# Design review: an antibody Fv against a Pseudomonas C1 family peptidase

Target, a C1 family peptidase from Pseudomonas: MGLPEDHHFPYQQSEPGLPLPVLPTGVPLHGPDLALAALDLNKIKQWLGLGRPVGVLVSTTQSFMRPIDGVVAFETNVFPGRHAVVIVGYGHDQSGTEHYLICNSWGVAWGVNGHAWVPNSYLTAHASCIYGADK

Starting Fv, numbered sequentially along each of VH and VL: VH: EVKLVESGGGLVQPGGSLSLSCAASGFTFSLYDMTWVRQPPGKALEWLALIELLILGETTEYSASVKGRFTISRDNSQSILYLQMNALRAEDSATYYCTRADDLYKKFDYWGQGTTLTVSS VL: DIQMTQSPASLSVSVGETVTITCRATKNVYMFVAWYQQKQGRSPQLLVYAADLLADGVPSRFSGSGSGTQFSLRINSLQSEDFGNYYCQHGYTNPLTFGGGTKLEIK

The predicted pose of the binder on its target:
Amino acid sequence: MGLPEDHHFPYQQSEPGLPLPVLPTGVPLHGPDLALAALDLNKIKQWLGLGRPVGVLVSTTQSFMRPIDGVVAFETNVFPGRHAVVIVGYGHDQSGTEHYLICNSWGVAWGVNGHAWVPNSYLTAHASCIYGADK
Amino acid sequence: EVKLVESGGGLVQPGGSLSLSCAASGFTFSLYDMTWVRQPPGKALEWLALIELLILGETTEYSASVKGRFTISRDNSQSILYLQMNALRAEDSATYYCTRADDLYKKFDYWGQGTTLTVSS
Amino acid sequence: DIQMTQSPASLSVSVGETVTITCRATKNVYMFVAWYQQKQGRSPQLLVYAADLLADGVPSRFSGSGSGTQFSLRINSLQSEDFGNYYCQHGYTNPLTFGGGTKLEIK
Repeated sequence: MGLPEDHHFPYQQSEPGLPLPVLPTGVPLHGPDLALAALDLNKIKQWLGLGRPVGVLVSTTQSFMRPIDGVVAFETNVFPGRHAVVIVGYGHDQSGTEHYLICNSWGVAWGVNGHAWVPNSYLTAHASCIYGADK
Repeated sequence: EVKLVESGGGLVQPGGSLSLSCAASGFTFSLYDMTWVRQPPGKALEWLALIELLILGETTEYSASVKGRFTISRDNSQSILYLQMNALRAEDSATYYCTRADDLYKKFDYWGQGTTLTVSS
Repeated sequence: DIQMTQSPASLSVSVGETVTITCRATKNVYMFVAWYQQKQGRSPQLLVYAADLLADGVPSRFSGSGSGTQFSLRINSLQSEDFGNYYCQHGYTNPLTFGGGTKLEIK
């Protein structure tokens, strides 16, 4: 598994009562030039295994704006702009498709208590990671 | 309880300057976009400026009516939003509202009570 | 810039009636529309966002609908506290803009 805790979240639910994580200030941020790296799902799982949430910038889709039962369906067409979310866990659905649990800064009304599952295809198509300020 | 309190309004001559501030409490200020919206007496709401949340670099945006004259800024350590207003005109006379926005929907979910600016000779 | 054209500019109606206020965008704003109520002498309050999602604490007699360029706010069984001004706003791209407002008055 590789996670430090048993974080196989049920596909159709977020963790009830999870506080929204706050990204650390000053760590990996050095002024306006954030160090963005190509998305690397294995690195994301490694960071989660160390108990560290992972900041990502995502483009949003129609399905992202309105997750169904806390799950974002993959879509190719994105809205303008990029938005910061935090990956706090991952798991697999019944077919074995990997999903990542994200939480947002928009409040608890989005998704389920401010959380939604995104499939790995969403991240590979629409996300980039914020790992740290250094290259 | 989310609370926004504007201050700094007053009477100013045309061409003058004034700085507004908005004290925020009851939420993690750095996680939200913040905006200024104004309303002239008896008229509609007008969005003026937005400053994005910290992680997105606090990028600023302005309406055409104020771009180049007004500057939005924020102090996340004190949870204060600012609006520096220069080259004021009679058309800038209004009640100025501080409001919180989410970055995704750009909805304005909490509003201050407003502070009034009057620009007259 | 995307302009929001709101109609009607005013309505005179009785308590218990159903009203619909409309808002038209000059370009596609998808679902990115919010509605606000402003009572005399008070700050605006959010009613609806994302075209049809009700804000917390807003009575279920309020509902929003629409997508693209056409949007509506509906108030069923109007109550005396519902009189005031109503504004739409798009949140799709900068600049953000409000509609011109609708004044809802007691008949």

All structures and binding outcomes here are computed predictions, not measurements.

Variant 1. VH Y32L joins VL Y30N+A51S. VH Tyr32 grazes target Ser105, VL Tyr30 rests against target Phe79, and VL Ala51 brushes target Arg66. Compared with the starting design, this set is predicted to reduce affinity. VL Asn30 still meets Phe79, but the other new residues make no lasting contact, the pose shifts, and VL Ala50 loses its backbone hydrogen bond to Arg66. A small amide may be a poor substitute for a ring beside Phe79, though no mutation is isolated.

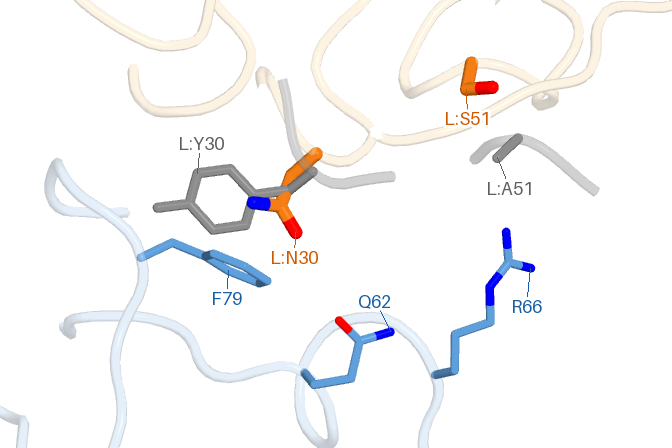
VL Y30N+A51S near target Gln62, Arg66 and Phe79, with old side chains gray, new ones orange and target residues blue. Here and below, any dashes link polar atoms that lie close in one sampled model; only those that persist from model to model count as bonds in the text.

Variant 2. The mutations are VH I55R+Y105R and VL Y49W. VH Ile55 lightly touches target Leu34 and Ala84, VH Tyr105 lies against target Met65, and VL Tyr49 skims target Ala109. After these changes, the binder is predicted to hold the target about as tightly as the incumbent does. In a shifted pose, VH Arg55 reaches target Tyr131 and VL Trp49 meets target Trp106, while VH positions 104 and 105 leave Met65. The new packing plausibly offsets the old.

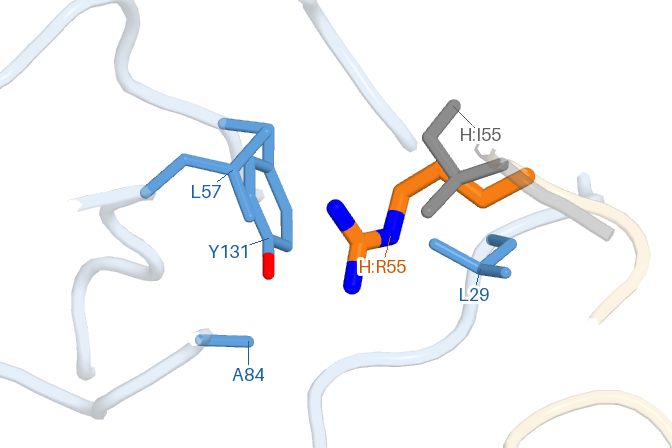
VH I55R with target Leu29, Leu57, Ala84 and Tyr131, the old binder overlaid on the new pose.

Variant 3. VH Y105F accompanies VL M31L+D52E. VH Tyr105 contacts target Met65, VL Met31 spans target Met65, Arg66 and Phe79, and VL Asp52 forms a salt bridge with Arg66. Engineered into the incumbent, these mutations are expected to preserve binding. The pose moves and VH Phe105 adds target Trp106. VL Glu52 keeps the salt bridge and adds a backbone hydrogen bond to Arg66, but VL Leu31 and Ala50 lose that arginine, and VH Leu104 and VL Phe32 lose Met65. These conservative swaps seem to redistribute contacts without net benefit.

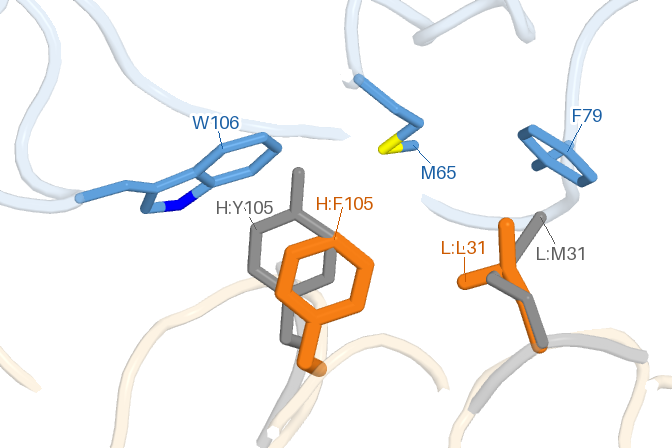
VL M31L and VH Y105F with target Met65, Phe79 and Trp106, the old binder overlaid on the new pose.

Variant 4. VH S30R+L53N+K106R replaces residues that have no stable contact with the target. Compared with the incumbent, it is predicted to enhance affinity, and it is carried forward. VH Arg30 now lies against target Leu29, and VH Asp103 packs against target His83, while VH Asn53 and Arg106 stay unengaged. Arginine's long aliphatic stem can reach a leucine that serine cannot, a possible explanation that this combination cannot confirm.

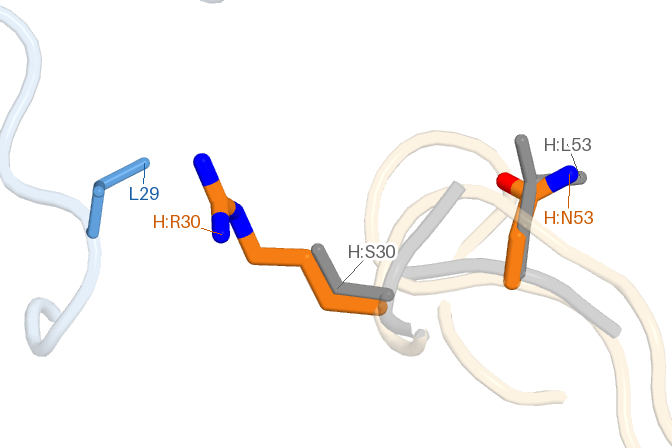
VH S30R+L53N with target Leu29, the old binder overlaid on the new pose.

Variant 5. VH Y105I changes the CDR-H3 tyrosine that sits against target Met65. With it, the modelled binder holds the target more tightly than the incumbent does, and the mutation is kept. VH Ile105 contacts both Met65 and target Trp106. As the pose adjusts, VH Asp102 hydrogen-bonds to Trp106 and VH Leu56 meets target Leu57, although VH Leu104 leaves Met65. Phenylalanine reached the same pair in variant 3 without an overall gain, so isoleucine's compact, branched shape may matter as well as its hydrophobicity.

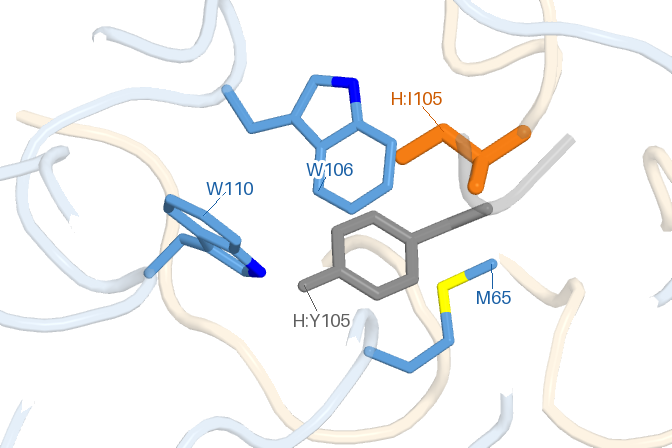
VH Y105I beside target Met65, Trp106 and Trp110.

Variant 6. VH N53S alters a CDR-H2 residue that does not engage the target. Introduced into the incumbent, it is predicted to preserve binding, and it is not adopted. VH Ser53 is equally unengaged, although VH Arg30 gains a hydrogen bond to the backbone of target Gly31. Either small polar residue appears acceptable here.

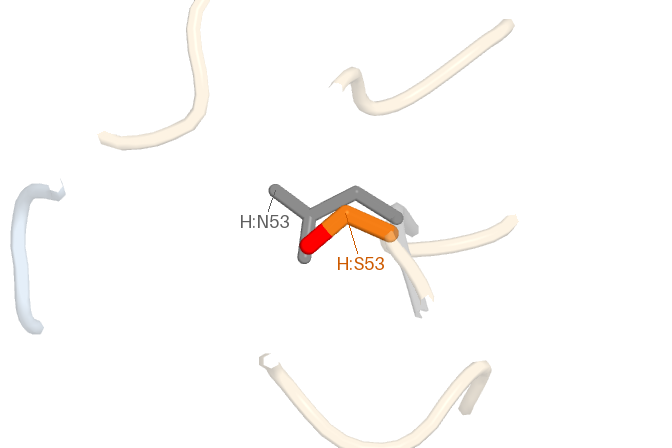
VH N53S, with no target residue close enough to be drawn.

Variant 7. VH K107M replaces a CDR-H3 lysine lying against target Trp106. It is predicted to leave affinity about level with that of the incumbent, which stays. VH Met107 makes the same contact, suggesting that a long, flexible chain is enough beside this ring and the charge is dispensable.

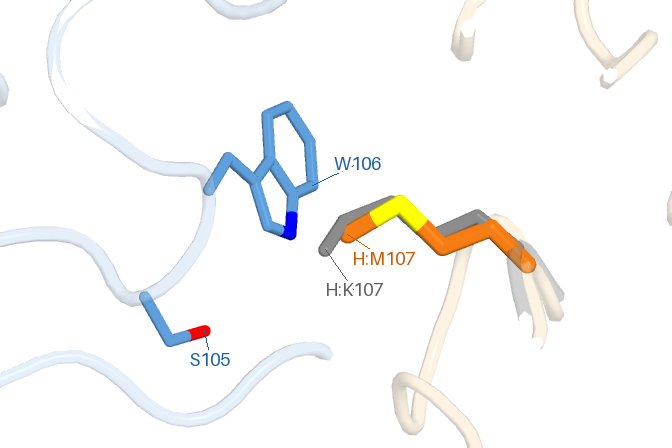
VH K107M beside target Ser105 and Trp106.

Variant 8. VH L54Y joins VL F32Y+D56F. VH Leu54 touches target Leu29, and VL Phe32 contacts target Met65 and Phe79. VL Asp56 lies along target Gly107 and Val108, hydrogen-bonding to the latter's backbone. After these mutations, the binder is expected to hold the target far more loosely than the incumbent does. VH Tyr54 disengages, VL Tyr32 trades its hydrophobic contacts for a hydrogen bond to the backbone of target Pro80, and VL Phe56 keeps only packing against Val108. VL Leu53 also leaves target Ala109 and Trp110, and VL Ala50 loses its bond to target Arg66. The cost probably reflects several of these losses.

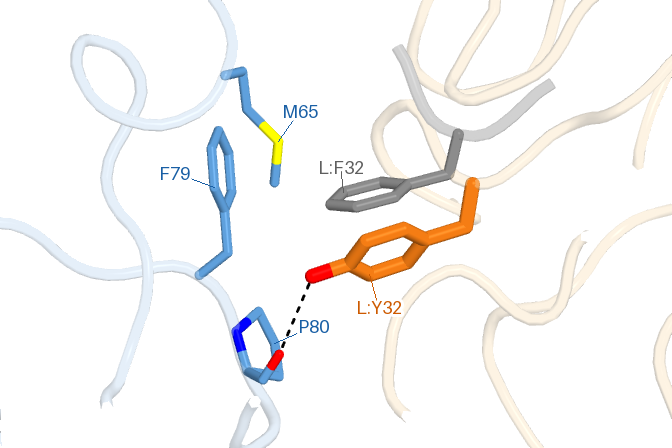
VL F32Y near target Met65, Phe79 and Pro80.

Variant 9. VH D103T+L104G+F108M falls within CDR-H3. VH Asp103 packs against target His83 and hydrogen-bonds to it and to the backbone of target Ala84. VH Leu104 contacts target Thr60, Gly81, His83 and Trp106, while VH Phe108 has no lasting contact. Built into the incumbent, the set tightens predicted binding and is carried forward. VH Thr103 retains the aspartate's interactions and adds backbone hydrogen bonds with His83 and Trp106. VH Gly104 only skims the surface, and VH Met108 stays clear. VH Lys107 gains a bond to the Trp106 backbone as VH Asp102 loses its bond to that residue, and VH Arg30 engages target Gly31 and Leu34. Removing the leucine may let the loop's main chain settle closer.

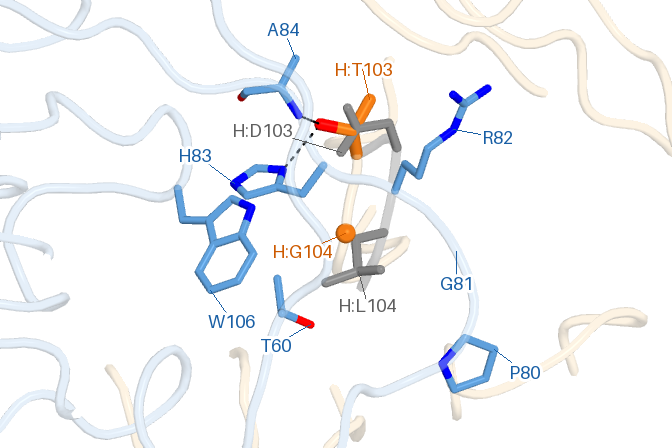
VH D103T+L104G among target Thr60, Pro80, Gly81, Arg82, His83, Ala84 and Trp106.

Variant 10. VH L31Y enlarges a CDR-H1 residue that brushes target Leu29, Leu34 and Tyr131. Relative to the incumbent, it is predicted to preserve affinity, and it is not taken up. VH Tyr31 settles against Leu29, but VH Arg30 loses Leu34, so one contact apparently replaces another.

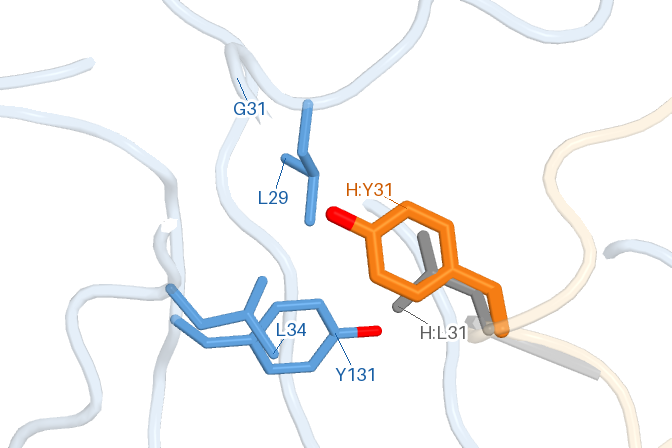
VH L31Y near target Leu29, Gly31, Leu34 and Tyr131.

Variant 11. The mutations are VL Y30R+Y49I+L53F. VL Tyr30 contacts target Phe79, and VL Leu53 covers target Ala109 and Trp110. VL Tyr49, a framework residue, lies against target Trp106 and hydrogen-bonds to its backbone. Afterwards, the modelled binder holds the target more loosely than the incumbent does. All the replacements keep their packing partners, and VL Phe53 adds target Arg66. However, VL Ile49 has no hydroxyl to make the tyrosine's bond, and VH Thr103 loses its backbone bonds to target His83 and Trp106. These polar losses may outweigh the added packing.

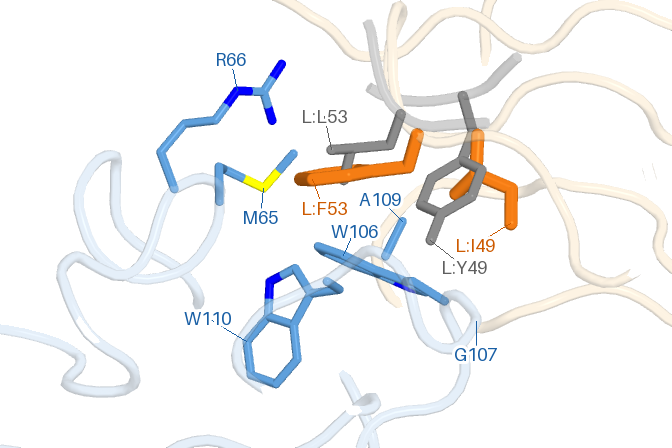
VL L53F+Y49I with target Met65, Arg66, Trp106, Gly107, Ala109 and Trp110.

Variant 12. VL F32R+Y49G+L53Y changes the phenylalanine against target Met65 and Phe79, the tyrosine bonded to target Trp106, and the leucine over target Ala109 and Trp110. Engineered into the incumbent, it is predicted to loosen binding greatly. VL Gly49 loses contact altogether. VL Arg32 keeps Phe79 and hydrogen-bonds to target Thr60 but leaves Met65, while VL Tyr53 keeps its packing and bonds to the Met65 backbone. VH Thr103 loses its backbone bond to target His83. The new hydrogen bonds seemingly cannot make up for removing aromatic rings from a hydrophobic surface.

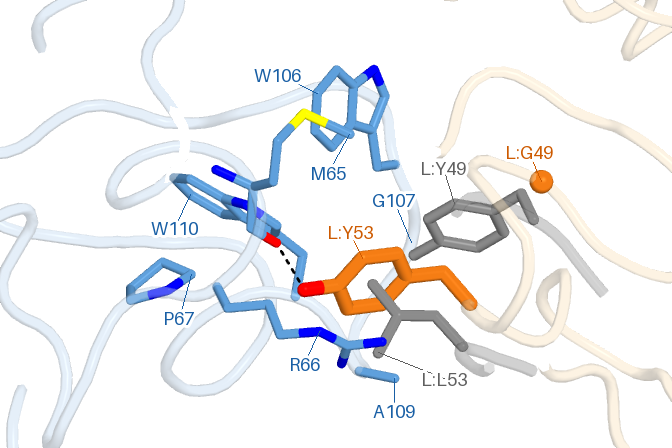
VL L53Y+Y49G with target Met65, Arg66, Pro67, Trp106, Gly107, Ala109 and Trp110.

Variant 13. In VH L54F+D102T+T103L, the original Leu54 grazes target Leu34, and Asp102 hydrogen-bonds to target Ser105 while touching target Trp106. VH Thr103 bonds to target His83, Ala84 and Trp106. Compared with the incumbent, the set is predicted to reduce affinity. VH Phe54 remains marginal, and VH Thr102 keeps Trp106 but loses Ser105. VH Leu103 retains only its backbone bonds to His83 and Trp106. The missing side-chain hydrogen bonds are the likeliest cause.

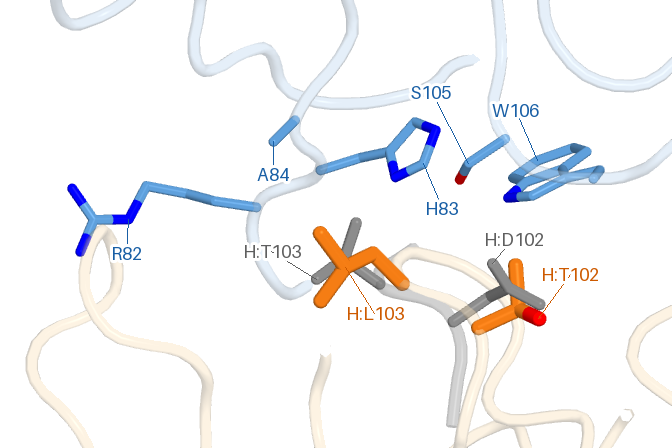
VH T103L+D102T with target Arg82, His83, Ala84, Ser105 and Trp106.

Variant 14. VH I105P accompanies VL F32Y+D56Q. VH Ile105 contacts target Met65 and Trp106, VL Phe32 contacts Met65 and target Phe79, and VL Asp56 engages target Gly107 and Val108. After these changes, the binder is expected to hold the target much more loosely than the incumbent does. The complex cannot be modelled reliably, so no new contacts can be assigned. Proline might distort CDR-H3, but VL F32Y and the loss of VL Asp56 also occur in variant 8 and are equally suspect.

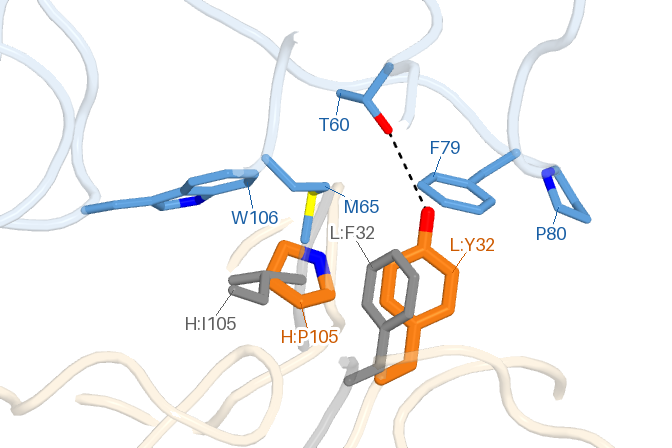
VL F32Y and VH I105P with target Thr60, Met65, Phe79, Pro80 and Trp106.

Variant 15. VH G104F places a ring where glycine only skims target Arg82, His83 and Trp106. In the incumbent, this mutation loosens predicted binding. VH Phe104 packs widely, against target Thr60, Met65, Phe79, His83 and Trp106, but VH Thr103 loses its packing against His83 and its backbone bonds to His83 and Trp106. Those bonds were also absent with leucine at 104, suggesting that bulk here holds the neighboring main chain away.

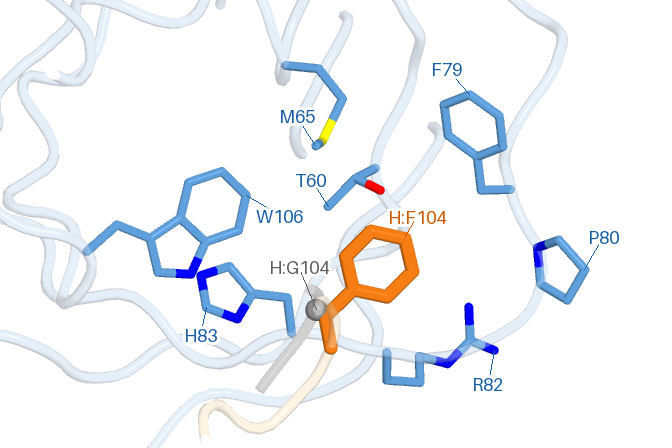
VH G104F among target Thr60, Met65, Phe79, Pro80, Arg82, His83 and Trp106.

Variant 16. VH T103I replaces the threonine bonded to target His83, Ala84 and Trp106. Compared with the incumbent, it is predicted to reduce affinity sharply. VH Ile103 merely brushes target Arg82, and VH Lys107 loses its bond to the Trp106 backbone, although VH Asp102 picks up bonds to His83 and Trp106. Isoleucine keeps threonine's branching but is larger and lacks the hydroxyl. Together with the aspartate and leucine results, this points to a need for a small hydrogen-bonding side chain.

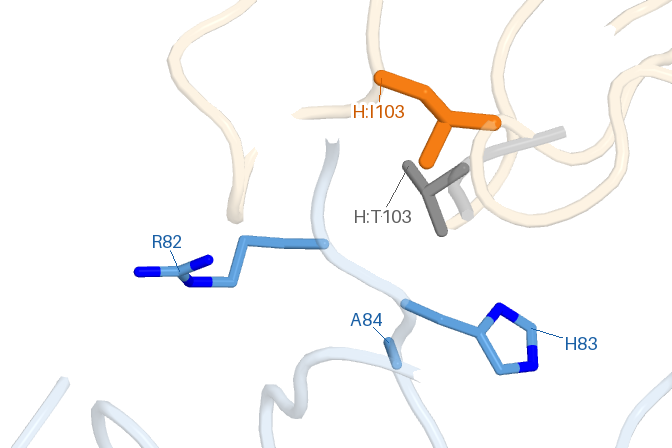
VH T103I near target Arg82, His83 and Ala84.

The best design is variant 9, which carries VH S30R+L53N+D103T+L104G+Y105I+K106R+F108M and an unchanged VL. It is predicted to bind far better than the starting design, with a confidently modelled interface.

Final Fv: VH: EVKLVESGGGLVQPGGSLSLSCAASGFTFRLYDMTWVRQPPGKALEWLALIENLILGETTEYSASVKGRFTISRDNSQSILYLQMNALRAEDSATYYCTRADTGIRKMDYWGQGTTLTVSS VL: DIQMTQSPASLSVSVGETVTITCRATKNVYMFVAWYQQKQGRSPQLLVYAADLLADGVPSRFSGSGSGTQFSLRINSLQSEDFGNYYCQHGYTNPLTFGGGTKLEIK

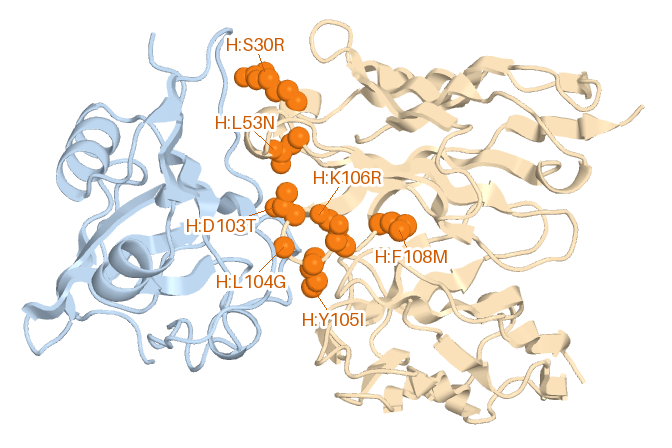
The final complex, with the target pale blue, the binder pale orange and side chains that differ from the start as orange spheres.

The predictions favor a CDR-H3 that hydrogen-bonds closely to target His83, Ala84 and Trp106. That means a small polar residue at VH 103, preferably threonine, with glycine at VH 104 and a compact hydrophobe at VH 105 to contact target Met65 and Trp106. These positions have the firmest support, since each is tested by a single mutation. Alongside them, VH Asp102 bonds to target Ser105, and VH 107 accepts lysine or methionine. Further out, VH Arg30 reaches target Gly31 and Leu34, while VH Ile55 and Leu56 cover target Leu57.

On VL, where the evidence comes only from combined mutations, the predictions favor keeping the original residues. Tyr30, Met31 and Phe32 cover the hydrophobic patch of target Met65 and Phe79, and an acid at 52 pairs with target Arg66. An aromatic at 49 meets target Trp106, Leu53 covers target Ala109 and Trp110, and Asp56 bonds to the backbone of target Val108.

The models argue against aliphatic residues at VH 103 and bulk at VH 104 and, less conclusively, against polar groups at VL 32 or removing the ring at VL 49. Extra packing is not predicted to pay when it displaces the hydrogen bonds of VH Thr103.